Interviewer: The target is steroid Delta-isomerase: MTTVEPDITAAITATVTAYLDAVSRGSSADIAALYAENGTLEDPVGSEPVVGREAIAAFFGALEGRTQEIELLTLRVSGSSAAFHFRVVTPMGDKIYEVSPIDVMTFDENAKITSTRAFWAMSDMAVR

The starting nanobody, numbered sequentially along its chain, is: DVQLVESGGGLVQAGGSLRLSCAASGFTFSDAFMYWGRQAPGKGREWVSFISSSGGLIAYASSVKGRFTISRDNAKNTLYLQMNNLKPEDTALYYCAKADIKSTNVSFSWGQGTQVTVSS

Structure prediction before any mutation:
Amino acid sequence: MTTVEPDITAAITATVTAYLDAVSRGSSADIAALYAENGTLEDPVGSEPVVGREAIAAFFGALEGRTQEIELLTLRVSGSSAAFHFRVVTPMGDKIYEVSPIDVMTFDENAKITSTRAFWAMSDMAVR
Amino acid sequence: DVQLVESGGGLVQAGGSLRLSCAASGFTFSDAFMYWGRQAPGKGREWVSFISSSGGLIAYASSVKGRFTISRDNAKNTLYLQMNNLKPEDTALYYCAKADIKSTNVSFSWGQGTQVTVSS
């Protein structure tokens, strides 16, 4: 017998892991589907915010056709927010790009992403 | 109907190993994100480990990283947790779960769990 219980912390954990999986596959549509309709993205922090699922899908369109290796290093969920540190490795031709952003996300009552702020800078990126 | 049936729990001495299995039915296992969680006496549920549908993305809670290994066999509809170097604080009811991310509300379906007891 399987029990289904409301648990916003578990649901947020599921959304974060689904987000990382969609990024690893380079699926802009799957990434955007995890956002609330008017969800926002600031990536990196300090850039012009991207607003709404359409714009977010367009932003992640640069990942289409690319597979990223992702490792979730740390995840913390508190209330309707999550902060997580993850490593992204992207092979591009004969070079490999690596960055380990820290993202902070907020979520609505359905565990859809209402905002993402991604903390990283070009100086954090390693090329090899 | 979603069914998740855990097995492989038991009593083990500290430093020992156990391998948990979760037999899944009633959904397309190969499309599902799968989780192990645990609940110790008098505490809330905590997540232990996660594996994506393909097995390409894996994560662990910091308390188990390096000691536990999650895996899946999509051909057998089975999720596994290899637990090594067990400690008394690992004593808990261990349950597998699947997330229902595509619904209006993101939710979990849990199995009934299998008891792991680690003696000092």

Designer: All structures and binding effects here are model predictions, so experiments might show something different.

Interviewer: What does L57I do in the binder's CDR2?

Designer: L57 rests against target L20, D21 and I70. With isoleucine, predicted affinity rises, and this mutant becomes the working design. I57 keeps those partners and adds target T17, while binder W47 and F50 gain contact with target T13 and binder Y35 loses its hydrogen bond to T17. Branching nearer the backbone may fit this helix face better.

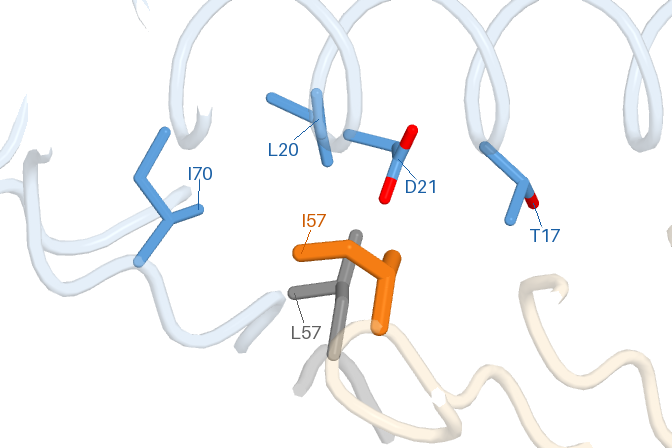
L57I beside target T17, L20, D21 and I70, with the old side chain gray, the new one orange and target residues blue. Each close-up shows one of several predicted models, with close polar atoms joined by dashes; the text goes by what most predictions agree on, which may be fewer bonds.

Interviewer: What about A59W, further along CDR2?

Designer: A59 only grazes target T17 and L72. The mutant scores far below the working design, and no reliable binding arrangement emerges. There is probably too little room here for tryptophan's double ring.

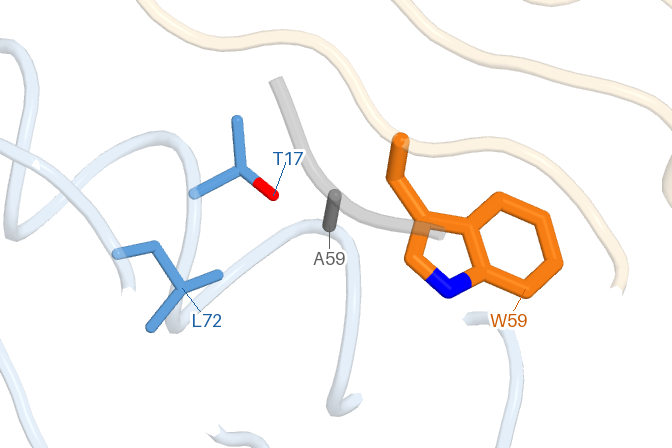
A59W with target T17 and L72.

Interviewer: How does F33N+G56S+I57V fare?

Designer: F33 in CDR1 lies against target T17, A18 and D21, G56 brushes target I70, and I57 covers target T17, L20, D21 and I70. Predicted affinity falls sharply, and the binder cannot be placed with confidence. Shrinking two hydrophobic side chains may strip away packing, though this mutant cannot apportion the blame.

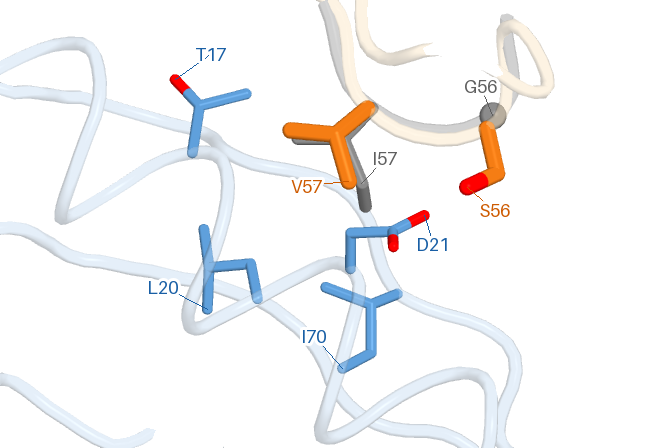
I57V and G56S laid onto the earlier design's pose, near target T17, L20, D21 and I70.

Interviewer: And I57N by itself?

Designer: I57 spans target T17, L20, D21 and I70, and this replacement is predicted to be harmful. N57 hydrogen-bonds to target D21 and S24 instead. Those bonds presumably fail to repay the lost hydrophobic packing, since polar groups must give up water to form them.

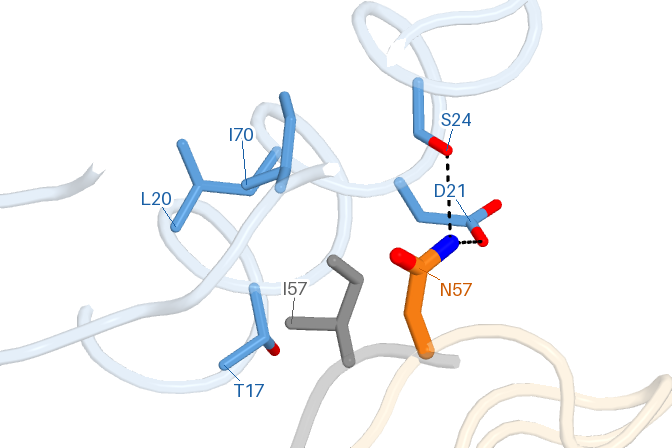
I57N among target T17, L20, D21, S24 and I70.

Interviewer: In CDR3, what happens with F108W?

Designer: F108 sits against target P6, A10, A11 and A14. Predicted affinity drops steeply, with no dependable pose to inspect. Alanines let a side chain come close to the helix backbone, which may leave little give for a larger ring.

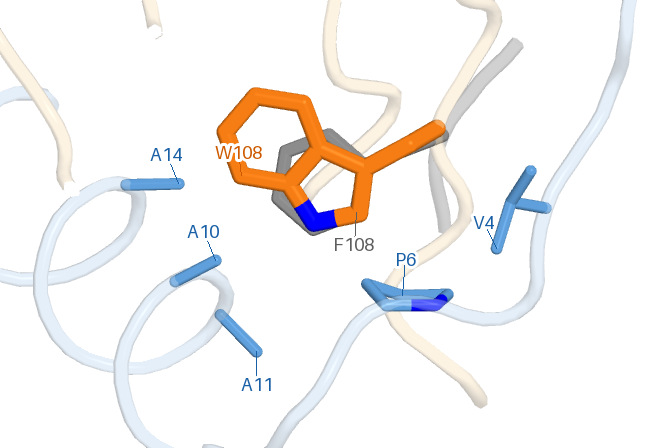
F108W with target V4, P6, A10, A11 and A14.

Interviewer: What comes of G56S+I57N+N105I?

Designer: G56 skims target I70, I57 covers the patch around target L20, and N105 in CDR3 leans on target N110. This mutant scores far below the working design and has no trustworthy placement. I57N is unfavorable alone, and the bigger loss suggests that one or both of its companions add to the damage.

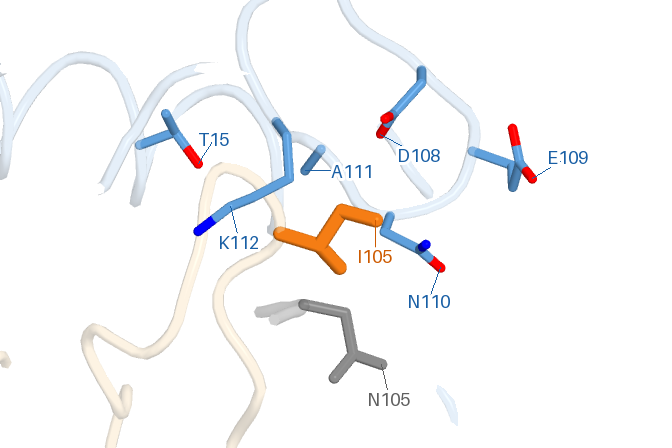
N105I laid onto the earlier design's pose, near target T15, D108, E109, N110, A111 and K112.

Interviewer: What does F33N do on its own?

Designer: The F33 ring covers target T17, A18 and D21. The substitution is predicted to be very harmful, leaving no convincing complex. A short polar amide probably cannot replace that broad surface against the helix. This change could by itself account for the result of F33N+G56S+I57V.

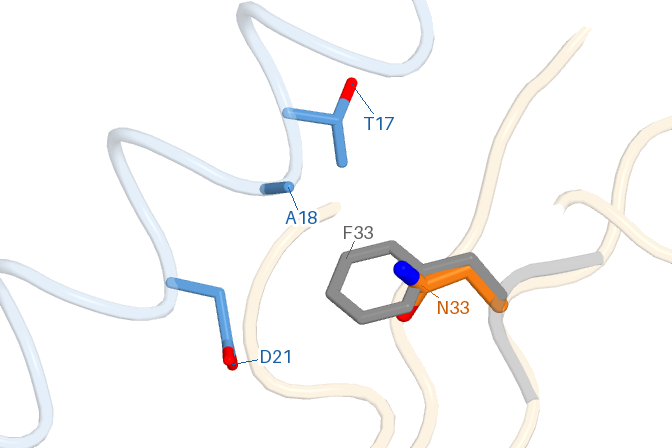
F33N laid onto the earlier design's pose, beside target T17, A18 and D21.

Interviewer: How about T104W in CDR3?

Designer: T104 makes only glancing contact with target N110 and K112. Predicted affinity falls a long way, and the binder's position becomes uncertain. Such light contacts do not explain the loss, though the added bulk might crowd the target or bend the loop.

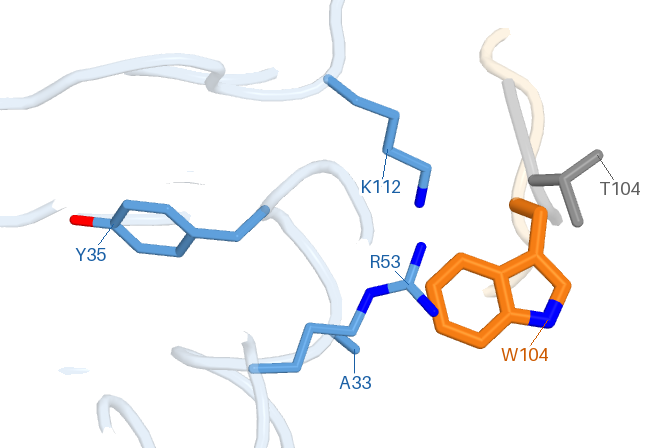
T104W with the target's A33, Y35, R53 and K112.

Interviewer: What is the effect of F108L?

Designer: F108 touches target P6, A10, A11 and A14, and the leucine mutant scores far below the working design. L108 retains only A10, the binder shifts, and its F33 and F50 lose some helix contacts. In this setting, phenylalanine seems to help seat the wider interface.

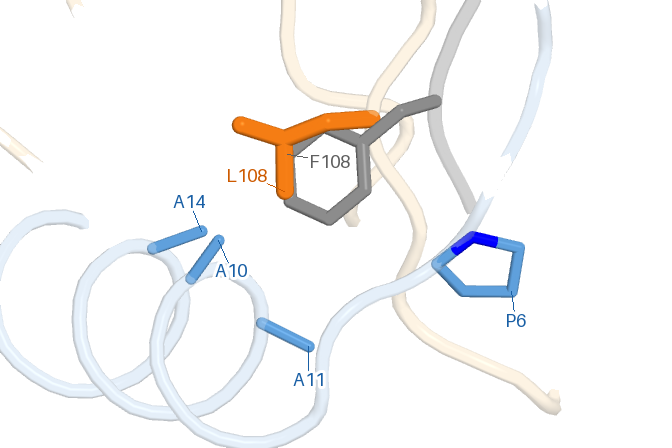
F108L beside target P6, A10, A11 and A14.

Interviewer: And the combination I58V+I101D+F108A?

Designer: I58 in CDR2 just reaches target L72, I101 in CDR3 meets target A14 and A18, and F108 covers the patch around target A10. Predicted affinity falls. V58 still grazes L72, D101 hardly reaches A18, and A108 trades side-chain packing for a backbone hydrogen bond with target V4. Less hydrophobic cover for the target's alanines is a likely cause, but no substitution is isolated.

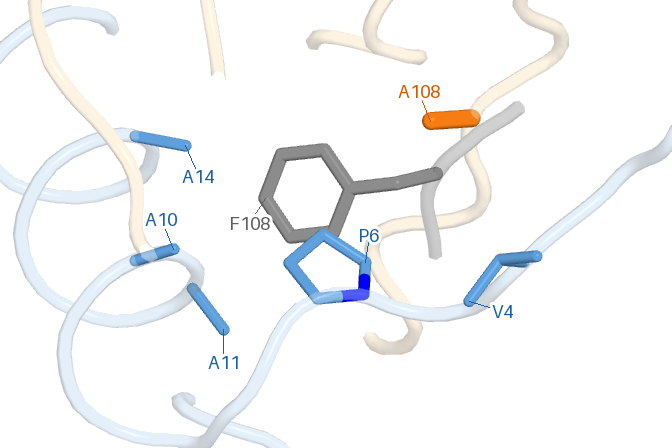
F108A with target V4, P6, A10, A11 and A14.

Interviewer: Where does V106H land?

Designer: V106 in CDR3 nestles against target A11. The mutant lands far below the working design, without a credible bound arrangement. Histidine's rigid ring may be too large for the space beside the helix.

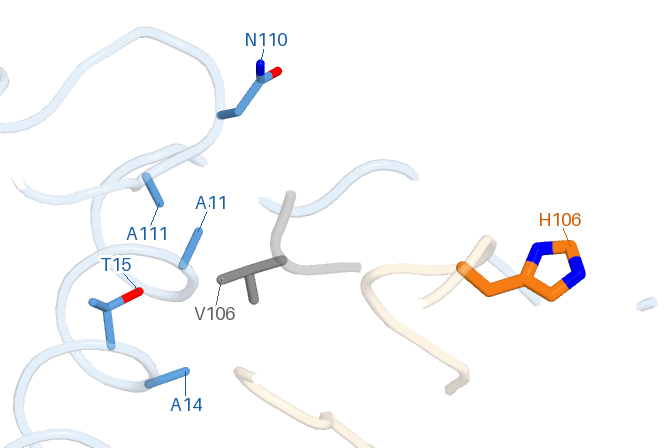
V106H laid onto the earlier design's pose, near target A11, A14, T15, N110 and A111.

Interviewer: What about three neighbors together, G56S+I57L+I58T?

Designer: G56 and I58 lightly touch target I70 and L72 respectively, while I57 contacts target T17, L20, D21 and I70. The set is predicted to be harmful. Neither S56 nor T58 holds a lasting contact, and L57 misses T17. That fits the earlier preference for isoleucine, although the flanking changes may contribute.

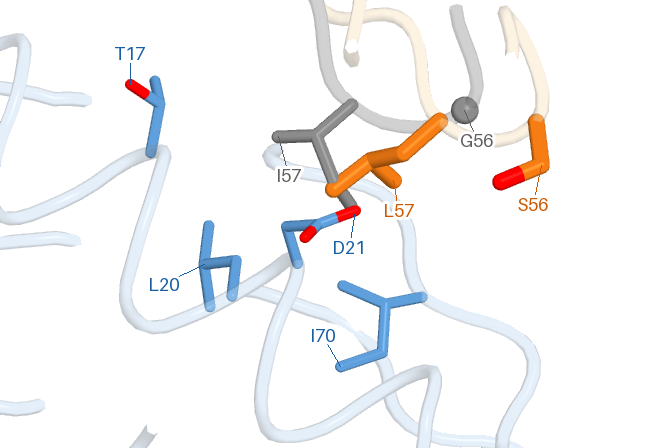
I57L and G56S with target T17, L20, D21 and I70.

Interviewer: How does S109N compare?

Designer: S109, at the end of CDR3, brushes target T3. Predicted affinity is essentially unchanged, and the working design keeps serine. N109 has no steady partner, so the swap is probably harmless because this side chain contributes little to the interface.

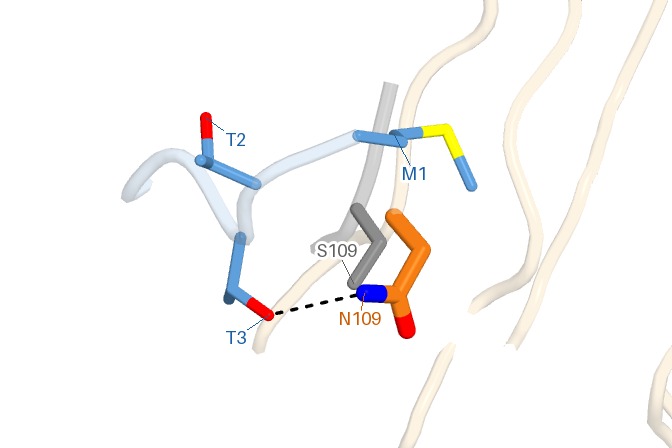
S109N near target M1, T2 and T3.

Interviewer: What happens with F50W+G56F+F108V?

Designer: F50 in CDR2 presses on target A10, T13 and A14, G56 skims target I70, and F108 meets target P6, A10, A11 and A14. Predicted affinity plunges, and no pose is well supported. Extra bulk in CDR2, reduced packing from CDR3, or both could be responsible.

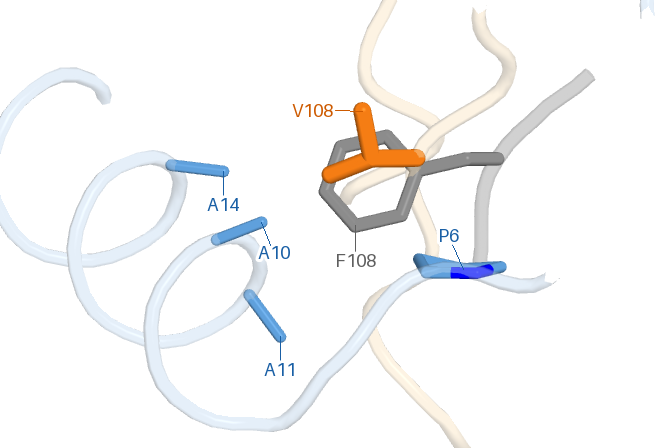
F108V beside target P6, A10, A11 and A14.

Interviewer: And F50P?

Designer: That removes the ring lying on target A10, T13 and A14. The substitution is predicted to be helpful and enters the working design. P50 touches only T13. Binder Y35 gains packing on T13 and hydrogen bonds to the target backbone at A10 and A14, while binder F108 loses A14. The compact proline may let the helix settle closer to neighboring binder residues.

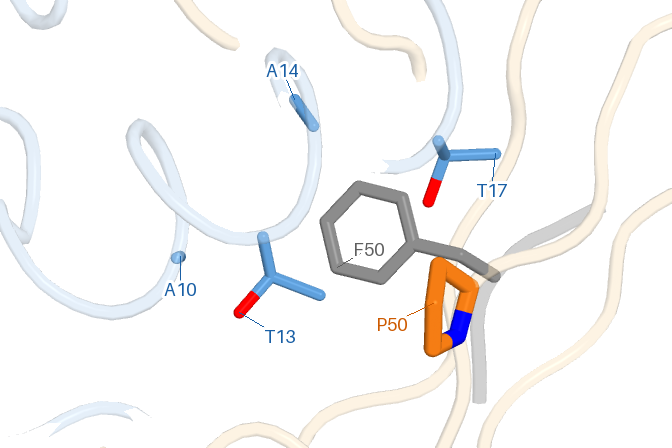
F50P with target A10, T13, A14 and T17.

Interviewer: What does S103D+N105S+F108L do in CDR3?

Designer: S103 has a backbone hydrogen bond with target K112, N105 leans on target N110, and F108 now touches target A10 and A11. The mutant scores above the working design and replaces it. D103 keeps the K112 bond and adds a backbone hydrogen bond and a salt bridge with target R53. S105 and L108 preserve their predecessors' contacts, and binder V106 gains a backbone hydrogen bond with N110, though a few contacts elsewhere disappear.

The charge pair is a plausible contributor, but the substitutions cannot be separated here. Leucine, costly earlier, may be tolerated because position 108 covers less of the target once P50 is present.

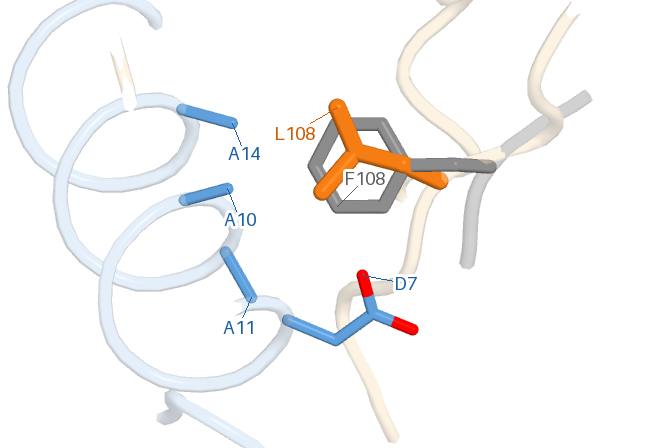
F108L beside target D7, A10, A11 and A14.

Interviewer: How does V106N fare?

Designer: V106 sits against target A11 and pairs its backbone with that of target N110. Predicted affinity falls, so valine stays. N106 keeps the backbone pairing, touches target A111, and hydrogen-bonds to target T15, K112 and the A111 backbone, but loses A11. Taken with the histidine result, this suggests that a small nonpolar side chain suits the site better than added polar groups.

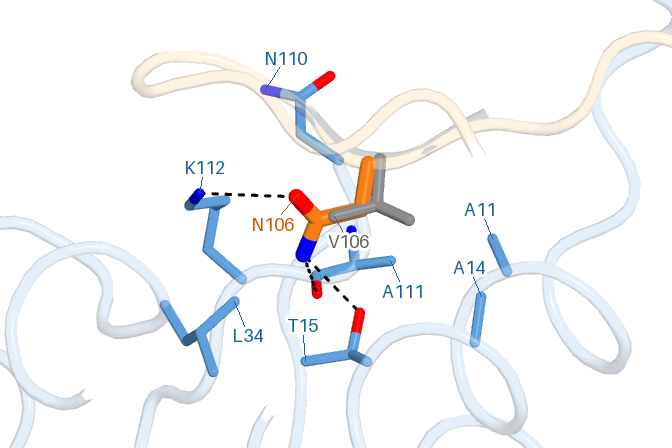
V106N among target A11, T15, N110, A111 and K112.

Interviewer: Which design is best overall?

Designer: The one carrying F50P+L57I+S103D+N105S+F108L. It scores far above the start, with moderate confidence in its predicted interface. Its sequence is: DVQLVESGGGLVQAGGSLRLSCAASGFTFSDAFMYWGRQAPGKGREWVSPISSSGGIIAYASSVKGRFTISRDNAKNTLYLQMNNLKPEDTALYYCAKADIKDTSVSLSWGQGTQVTVSS

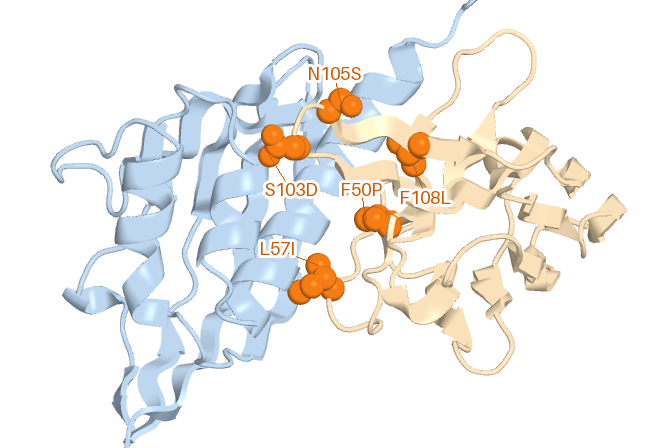
The whole final complex, with the target pale blue, the binder pale orange and side chains that differ from the start as orange spheres.

Interviewer: So what does this target want from a binder?

Designer: The predictions favor closely fitted, mostly hydrophobic cover along the target helix from T9 to D21. On the binder, that means aromatic F33 over target T17, A18 and D21, branched I57 reaching from that helix to target I70 and L72, and compact P50 alongside Y35 and W47 at target T13. Nonpolar V106 and L108 cover the target's A10 and A11 patch, though leucine is favored only in the company of the other final substitutions. At the polar edge, the best design pairs acidic D103 with target R53 and makes backbone hydrogen bonds with target N110 and K112.

The predictions argue against tryptophan at binder positions 59, 104 and 108, and against histidine at 106. They also disfavor asparagine in place of the hydrophobic residues at 33, 57 and 106, even where it brings new hydrogen bonds.